User: The target is a CdiI immunity protein domain-containing protein from Pseudomonadota, possibly just one domain of it. What site does this nanobody face?

Target sequence: MTSIERICRDLGLPCGDEFTQDWTYELPEEFRTEEYLNKYILTYSNDNYSESERDLLMQLILDVTNDCLSMGMDTNNEVIVKALDLLSNNHQKHFQLIEYWALDGEPLEDCFALTYKAREIKNKY

Starting nanobody: QLQLVESGGGLVQAGGSMRLSCAASRNVLYMPVGWHRQAPGKQRELVAKIYLDYTKYADSVKGRFTISRDNTKNTVYLQMNSLKVEDTAVYYCAADITRGGREYWGQGTQVTVSS

A model of the two together, with the target as the first chain:
Amino acid sequence: MTSIERICRDLGLPCGDEFTQDWTYELPEEFRTEEYLNKYILTYSNDNYSESERDLLMQLILDVTNDCLSMGMDTNNEVIVKALDLLSNNHQKHFQLIEYWALDGEPLEDCFALTYKAREIKNKY
Amino acid sequence: QLQLVESGGGLVQAGGSMRLSCAASRNVLYMPVGWHRQAPGKQRELVAKIYLDYTKYADSVKGRFTISRDNTKNTVYLQMNSLKVEDTAVYYCAADITRGGREYWGQGTQVTVSS
Repeated sequence: MTSIERICRDLGLPCGDEFTQDWTYELPEEFRTEEYLNKYILTYSNDNYSESERDLLMQLILDVTNDCLSMGMDTNNEVIVKALDLLSNNHQKHFQLIEYWALDGEPLEDCFALTYKAREIKNKY
Repeated sequence: QLQLVESGGGLVQAGGSMRLSCAASRNVLYMPVGWHRQAPGKQRELVAKIYLDYTKYADSVKGRFTISRDNTKNTVYLQMNSLKVEDTAVYYCAADITRGGREYWGQGTQVTVSS
């Protein structure tokens, strides 16, 4: 059982078959809500997960955070602040994810809703 | 914009090997990247796909083709062994960097397998 399969089972998420839905990428929108984002943040803190599994959980958290921001949620919303604090407090472990979302060298208008905050976190450290 | 450039195609005898490269203009670690092929008169078909630790292969190439990724070079490879005449096609690299269907495609590279 892969790390992604374990996480999906633990969270009750669809995981795919041999023609695989890609992780988070094809996750249905019913699992991309503020309520589920809070669930993913709490799960990240679970001591049962390895560093690589926490990186997968952070990918999920950031993907859903970006959706919420894209739909107009305020960056001061409690769950958004929790997600960004979690990333900031663990920035060294998730350096590649931060670089992915920061899209350095691109105008913000061509970037993700999350990019501004990813750049802030990257530049702070 | 993401740009994908295929290379490595050419003429090879049946039973031979060839490696295709797909160079991406930015990091592709967190997105699915795949090789597709289109033979003359046929529809384009998925050959192999890679995403994180997961790989997927068409039944017709399982055991003969291997997809891999070098993240330091932003490059995805297709190693093709035991080539057959029916593997003759234009091979395309494709990536999908946004959920919901924005796909980026390379220009393709011709692979011709002679008997």

Advisor: The site combines helices and loops, with acidic side chains among aromatic ones. Every structure and binding outcome here is computed, and none comes from an experiment. Numbering runs sequentially along each chain, without an antibody scheme.

At the start, binder Y30 in CDR1 lies against target L97 and Y100, binder Y51 in CDR2 meets target W23, and binder R99 in CDR3 forms a salt bridge with target D63.

User: After Y54E+I97F+R102L, does the binder attach better?

Advisor: Yes, it is predicted to attach better, and this design becomes the current lead. In CDR2, E54 keeps a hydrogen bond to target T2 but loses the packing on I4. In CDR3, I97 only grazes target Y100, whereas F97 rests against both Y100 and F112. Binder position 102 has no steady contact either way. Better nonpolar packing may help, but no single edit can take the credit.

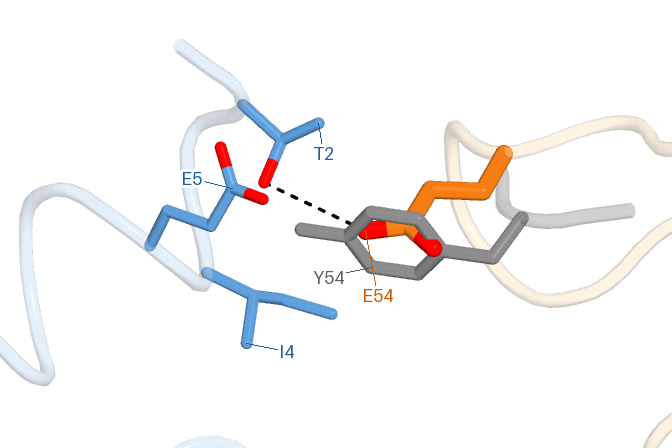
Y54E is shown near target T2, I4 and E5, with the old side chain gray, the new one orange and target residues blue. In every panel, a dashed line is a polar contact in that particular model; the text goes by what most predictions agree on, which may be fewer bonds.

User: Say we put Y30R+K49N+D96A into the current lead. Gain, loss or no real change?

Advisor: A large predicted loss. In the current lead, binder Y30 hydrogen-bonds to target D55 and lies against Q59, Q96, L97 and Y100. Binder K49 hydrogen-bonds to target Q21, which binder D96 only brushes. The variant has no reliable pose, so blaming the lost aromatic ring is only an inference.

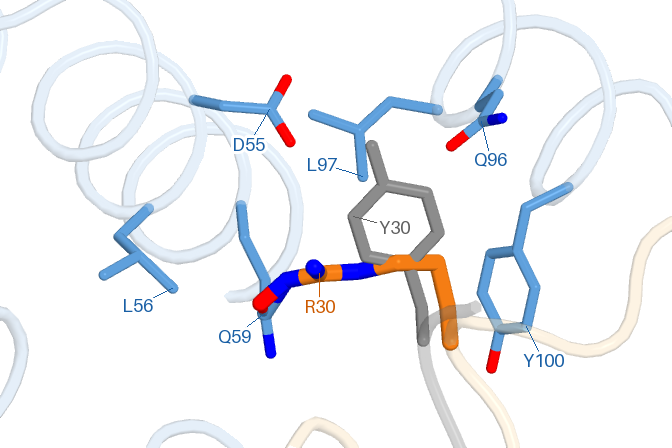
Y30R is shown among target D55, Q59, L97 and Y100.

User: What would you expect T98P to do to binding strength?

Advisor: Probably weaken it greatly, by the prediction. T98 in CDR3 leans on target Y25, and the variant cannot be placed with confidence. Proline restricts the backbone and removes its amide hydrogen, which may distort the loop.

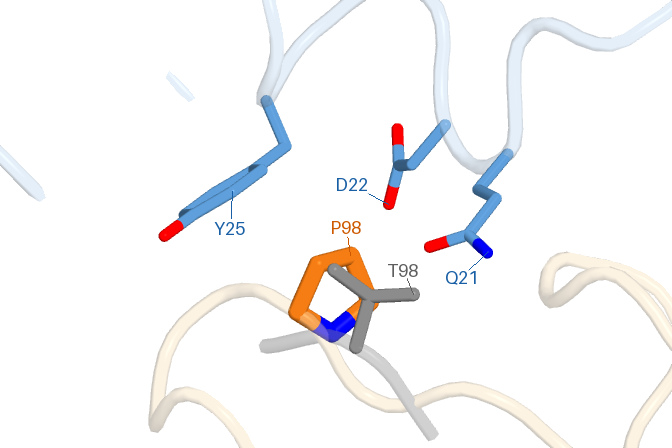
T98P is shown beside target Q21, D22 and Y25.

User: Relative to the current lead, would Y51S raise or lower binding?

Advisor: It is expected to lower it. Binder Y51 rests on target D22 and W23 and hydrogen-bonds to D22, Q59 and the W23 backbone. The variant's pose is uncertain, but serine is probably too short to span those partners, despite keeping a hydroxyl.

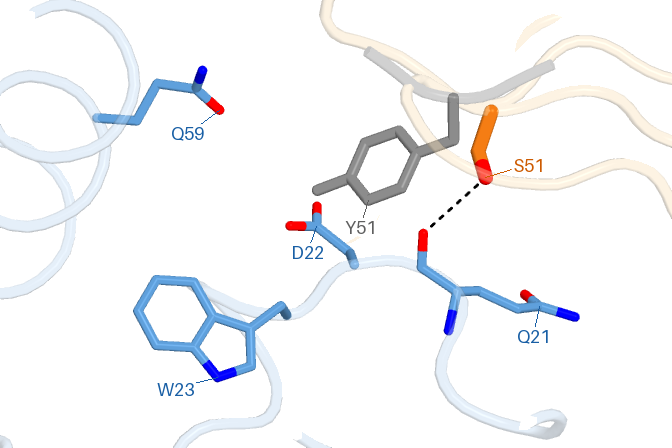
Y51S is shown with target D22, W23 and Q59.

User: Good or bad for binding: G100L?

Advisor: Good, in the prediction, and it joins the current lead. G100 in CDR3 has no steady contact, while leucine reaches target F112. Nearby, binder F97 gains packing on target L103 and binder R99 a hydrogen bond to target T24, although some CDR1 and CDR2 packing drops away. Covering an aromatic ring with a nonpolar side chain plausibly explains the gain.

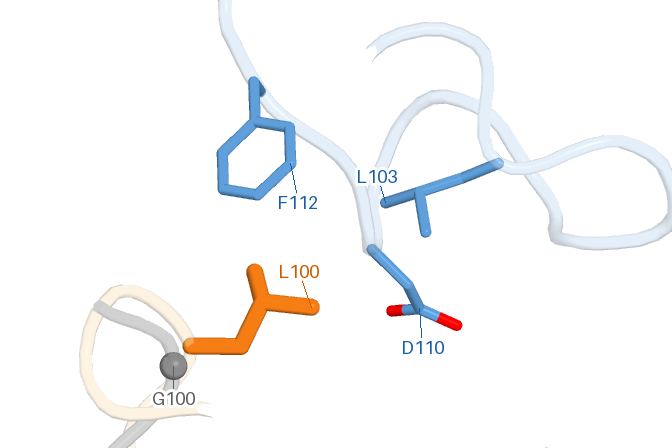
G100L is shown near target L103, D110 and F112.

User: Does the binder attach better after R26D+L100V?

Advisor: No, it is predicted to attach far less well. R26 in CDR1 forms a salt bridge with target E106 and a hydrogen bond to the D104 backbone, while binder L100 covers target F112. No dependable pose emerges. Aspartate may repel that acidic loop, and valine may fall short of the ring.

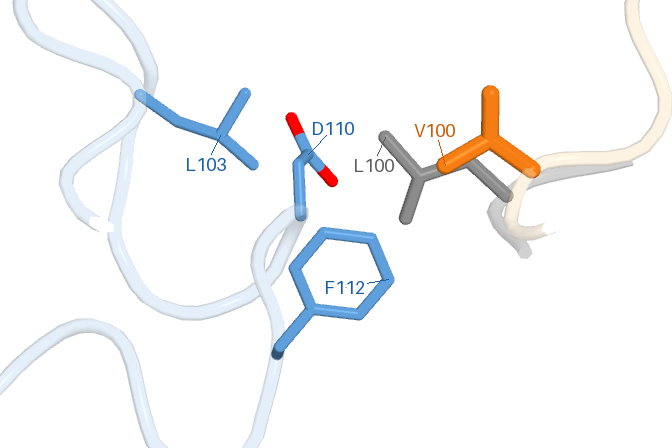
L100V is shown near target L103, D110 and F112.

User: Suppose we make P32I+D96L+R99K. Gain, loss or no real change?

Advisor: A predicted loss. Binder I32 meets target Q21 as the proline does, and binder L96 gives up only a faint touch there. Binder K99 keeps the salt bridges to target D22 and D63 but lacks arginine's hydrogen bonds to T24 and Y100. Charge alone may not replace arginine's broad hydrogen-bonding tip, though the other edits could contribute.

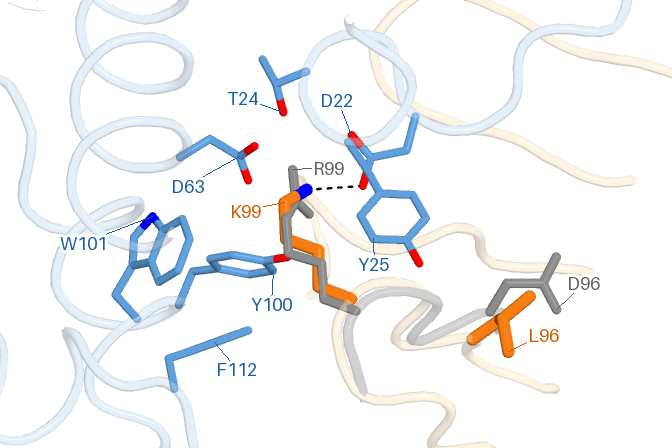
R99K and D96L are shown with target D22, T24, D63 and Y100.

User: What should Y30E+F97L do to binding, if anything?

Advisor: It is expected to weaken it sharply. The edits remove two binder rings: Y30, which bonds to target D55, and F97, which sits against target Y100, L103 and F112. The new contacts cannot be trusted, but glutamate would plausibly bring a negative charge close to target D55.

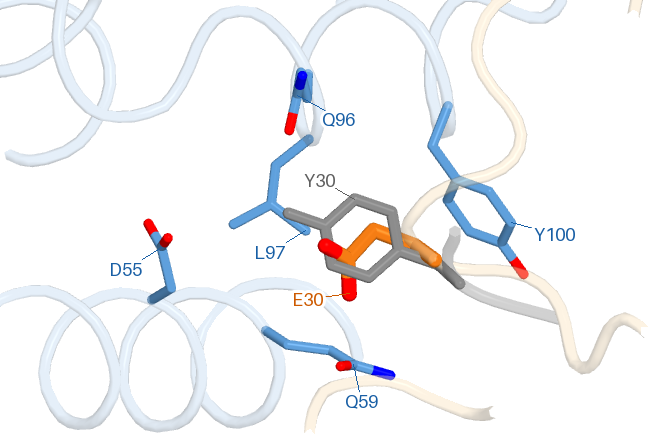
Y30E is shown among target D55, Q59, L97 and Y100.

User: Would K56E+R99K+L100I raise or lower binding?

Advisor: Lower it greatly, according to the prediction. In the current lead, K56 in CDR2 lies against target E18 and hydrogen-bonds to its backbone, while binder R99 and L100 both reach target F112. The variant has no settled pose. Reversing a charge beside target E18 may add to the cost of losing arginine's hydrogen bonds.

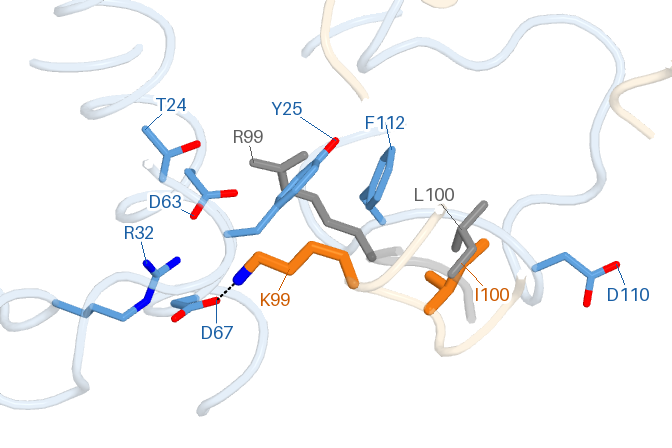
R99K and L100I are shown with target Y25, D63 and F112.

User: Is N27T good or bad for binding?

Advisor: Neither, as modelled, so the current lead stays. N27 in CDR1 hydrogen-bonds to the backbone of target Q96, whereas threonine only skims Q96, E99 and Y100. Hydrogen bonds also shift or drop out at binder Y51 and R99. The asparagine's bond appears dispensable.

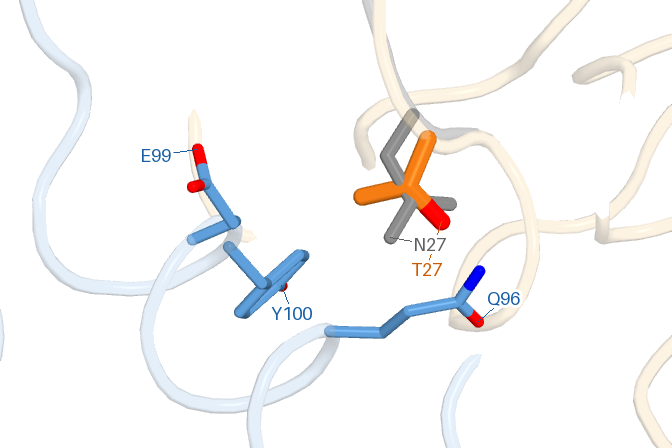
N27T is shown beside target Q96, E99 and Y100.

User: With D96H+T98W+R99H, does the binder attach better?

Advisor: No, it is predicted to attach less well. Binder H96 finds no steady partner, and W98 adds target D22 to its contact with Y25. Binder H99 hydrogen-bonds to target D63 and Y100 but loses both salt bridges. The bridge from binder R26 to target E106 also goes. Lost charge pairing may outweigh the extra packing.

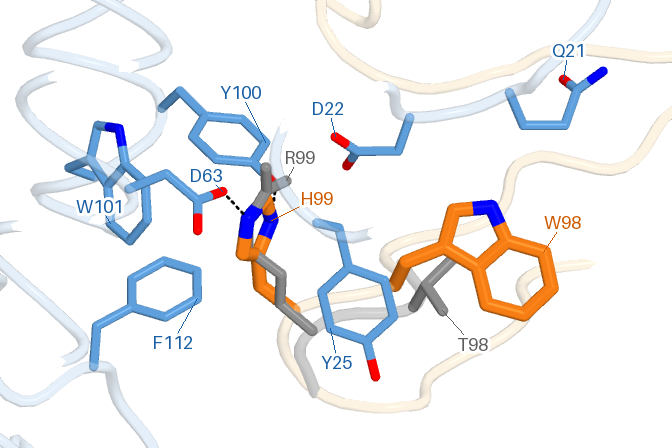
R99H and T98W are shown with target D22, Y25, D63 and Y100.

User: Say we introduce E54Y. Gain, loss or no real change?

Advisor: A large predicted gain, making this the current lead. Binder E54 by now hardly reaches target T2 and I4. The restored tyrosine lies against target I4, G16 and D17 and hydrogen-bonds to the G16 backbone. Binder Y30 and Y51 gain packing, though Y51 and K56 lose hydrogen bonds. A neutral ring probably suits this acidic loop better than a carboxylate, suggesting that the first design improves despite Y54E.

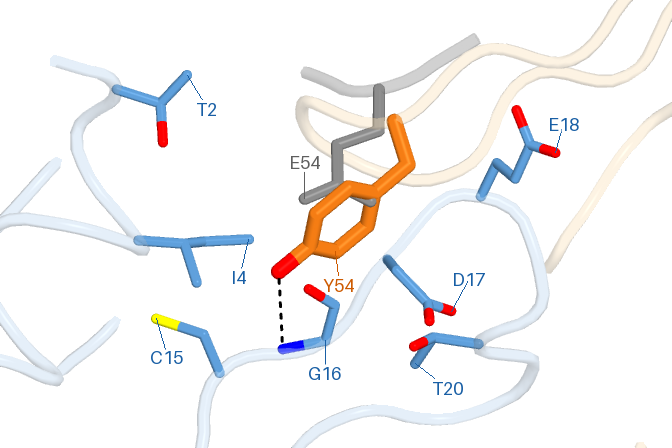
E54Y is shown near target I4, G16 and D17.

User: What do you expect from L29I+F97I?

Advisor: Stronger predicted binding, and both edits enter the current lead. Binder I29 still meets target Q96, and binder I97 keeps the ring's partners, target Y100, L103 and F112. Elsewhere, binder M31, K56 and L100 gain packing on target Y100, F19 and C111 respectively, while a few other contacts disappear. The contacts do not clearly explain the gain or show which edit supplies it.

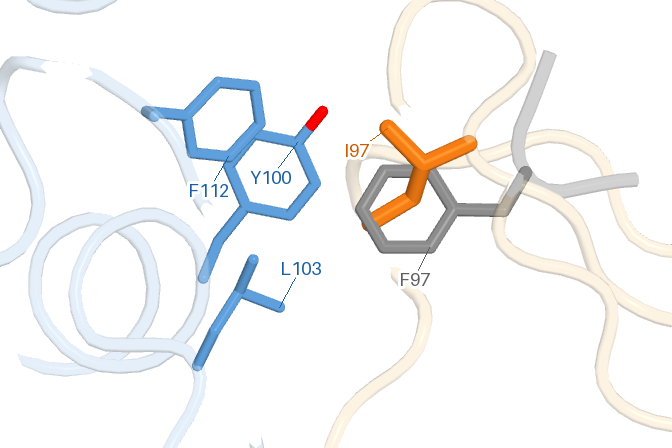
F97I is shown against target Y100, L103 and F112.

User: Would Y30K+L52H+R99F raise or lower binding against the current lead?

Advisor: It is expected to lower it steeply. The edits replace binder Y30 with its bond to target D55, binder L52 resting on target W23, and binder R99 bridging target D22 and D63. No trustworthy pose results. Phenylalanine cannot form those salt bridges, but any of the three edits could matter.

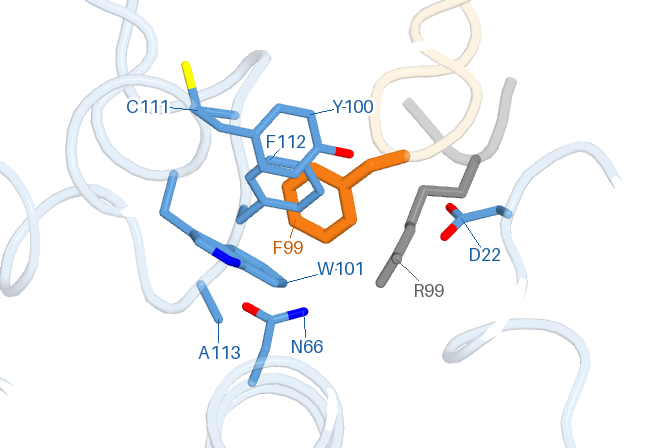
R99F is shown near target D22, Y100, W101 and F112, with the variant laid onto the earlier design's pose.

User: Good or bad for binding: Y54S?

Advisor: Very bad, by the prediction. Serine loses the tyrosine's contacts with target I4, G16 and D17 and merely brushes T20. Binder Y51 and P32 also lose some packing. Since glutamate likewise fares much worse than tyrosine here, the ring's reach and surface seem to matter, beyond simply avoiding a negative charge.

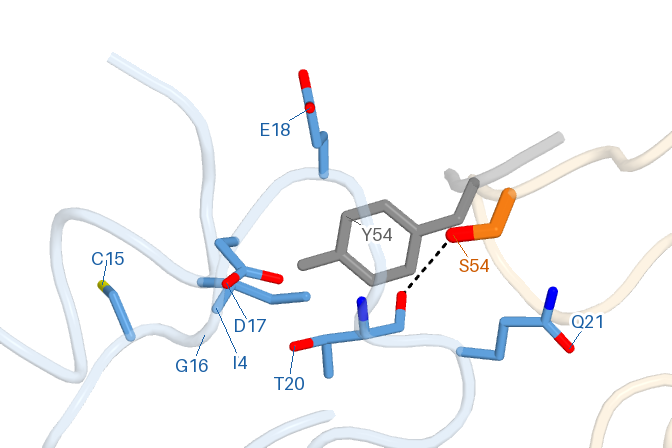
Y54S is shown near target I4, G16, D17 and T20.

User: Suppose we make Y51H+R99K+L100I. Gain, loss or no real change?

Advisor: A computed loss. Binder H51 keeps contact with target Q21 and D22 but lets go of T20 and W23. Binder K99 bridges target D63 and D67 instead of D22 and D63, while binder I100 keeps leucine's partners. Binder Y54 also loses its hold on target G16. A looser CDR2 fit may contribute, as may the lysine.

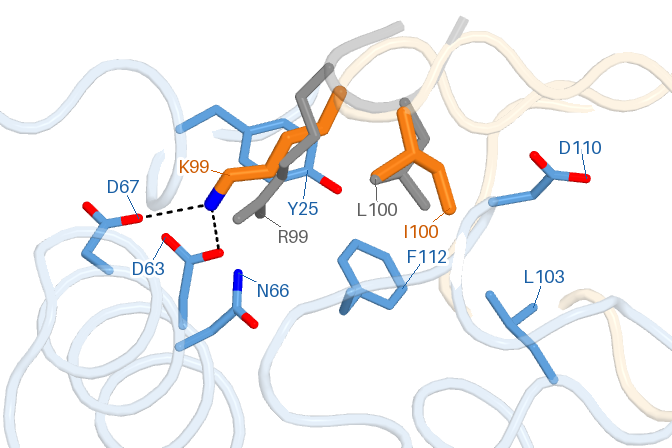
R99K and L100I are shown with target Y25, D63, D67 and F112.

User: What would D96N+I97V+L100I do to binding strength?

Advisor: Probably nothing: predicted binding is about the same, and the current lead stays. Binder N96 loses a marginal touch on target Q21. Binder V97 keeps target Y100 and F112 but not L103, and binder I100 still covers target C111 and F112. This patch seems to tolerate modest changes in nonpolar shape.

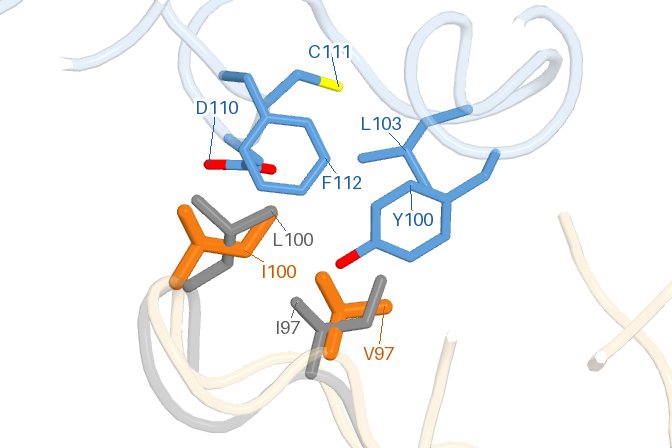
L100I and I97V are shown with target Y100, L103, C111 and F112.

User: Which design is best overall?

Advisor: The one reached with L29I+F97I. Its predicted binding is far better than the start's, and its interface is modelled with confidence. Because binder positions 54 and 97 return to their starting residues, its net edits are L29I+G100L+R102L. In this complex binder L102 rests against target E106, although R102L is never tested alone.

Its sequence: QLQLVESGGGLVQAGGSMRLSCAASRNVIYMPVGWHRQAPGKQRELVAKIYLDYTKYADSVKGRFTISRDNTKNTVYLQMNSLKVEDTAVYYCAADITRLGLEYWGQGTQVTVSS

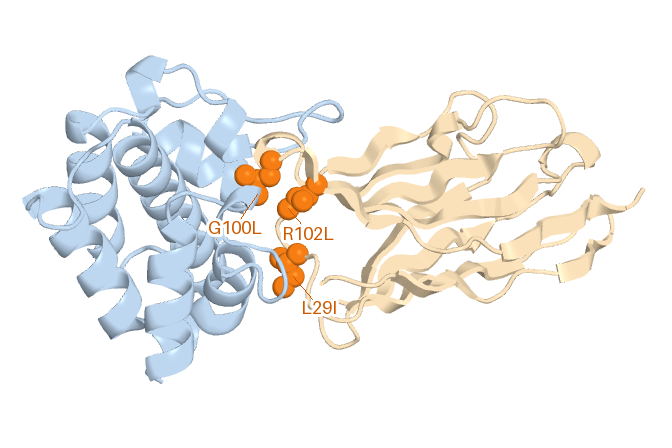
The whole complex is shown with the target pale blue, the binder pale orange and side chains that differ from the start as orange spheres.

User: What does this target want from a binder?

Advisor: The predictions favor tyrosines at binder positions 51 and 54, combining packing with backbone hydrogen bonds at target W23 and G16, and a nonpolar side chain such as leucine at binder position 100, over target F112. Single edits support each of these.

Combined edits suggest, less directly, keeping binder Y30 between target D55 and Y100, binder R99 paired with target D22 and D63, and an aliphatic residue such as isoleucine at binder position 97. Binder position 27 tolerates threonine.

The predictions disfavor serine at binder position 51 or 54, glutamate at 54 and proline at 98. Designs with a charged residue at 30, an acid at 26 or 56, or a replacement for R99 also fare worse, though always alongside other edits.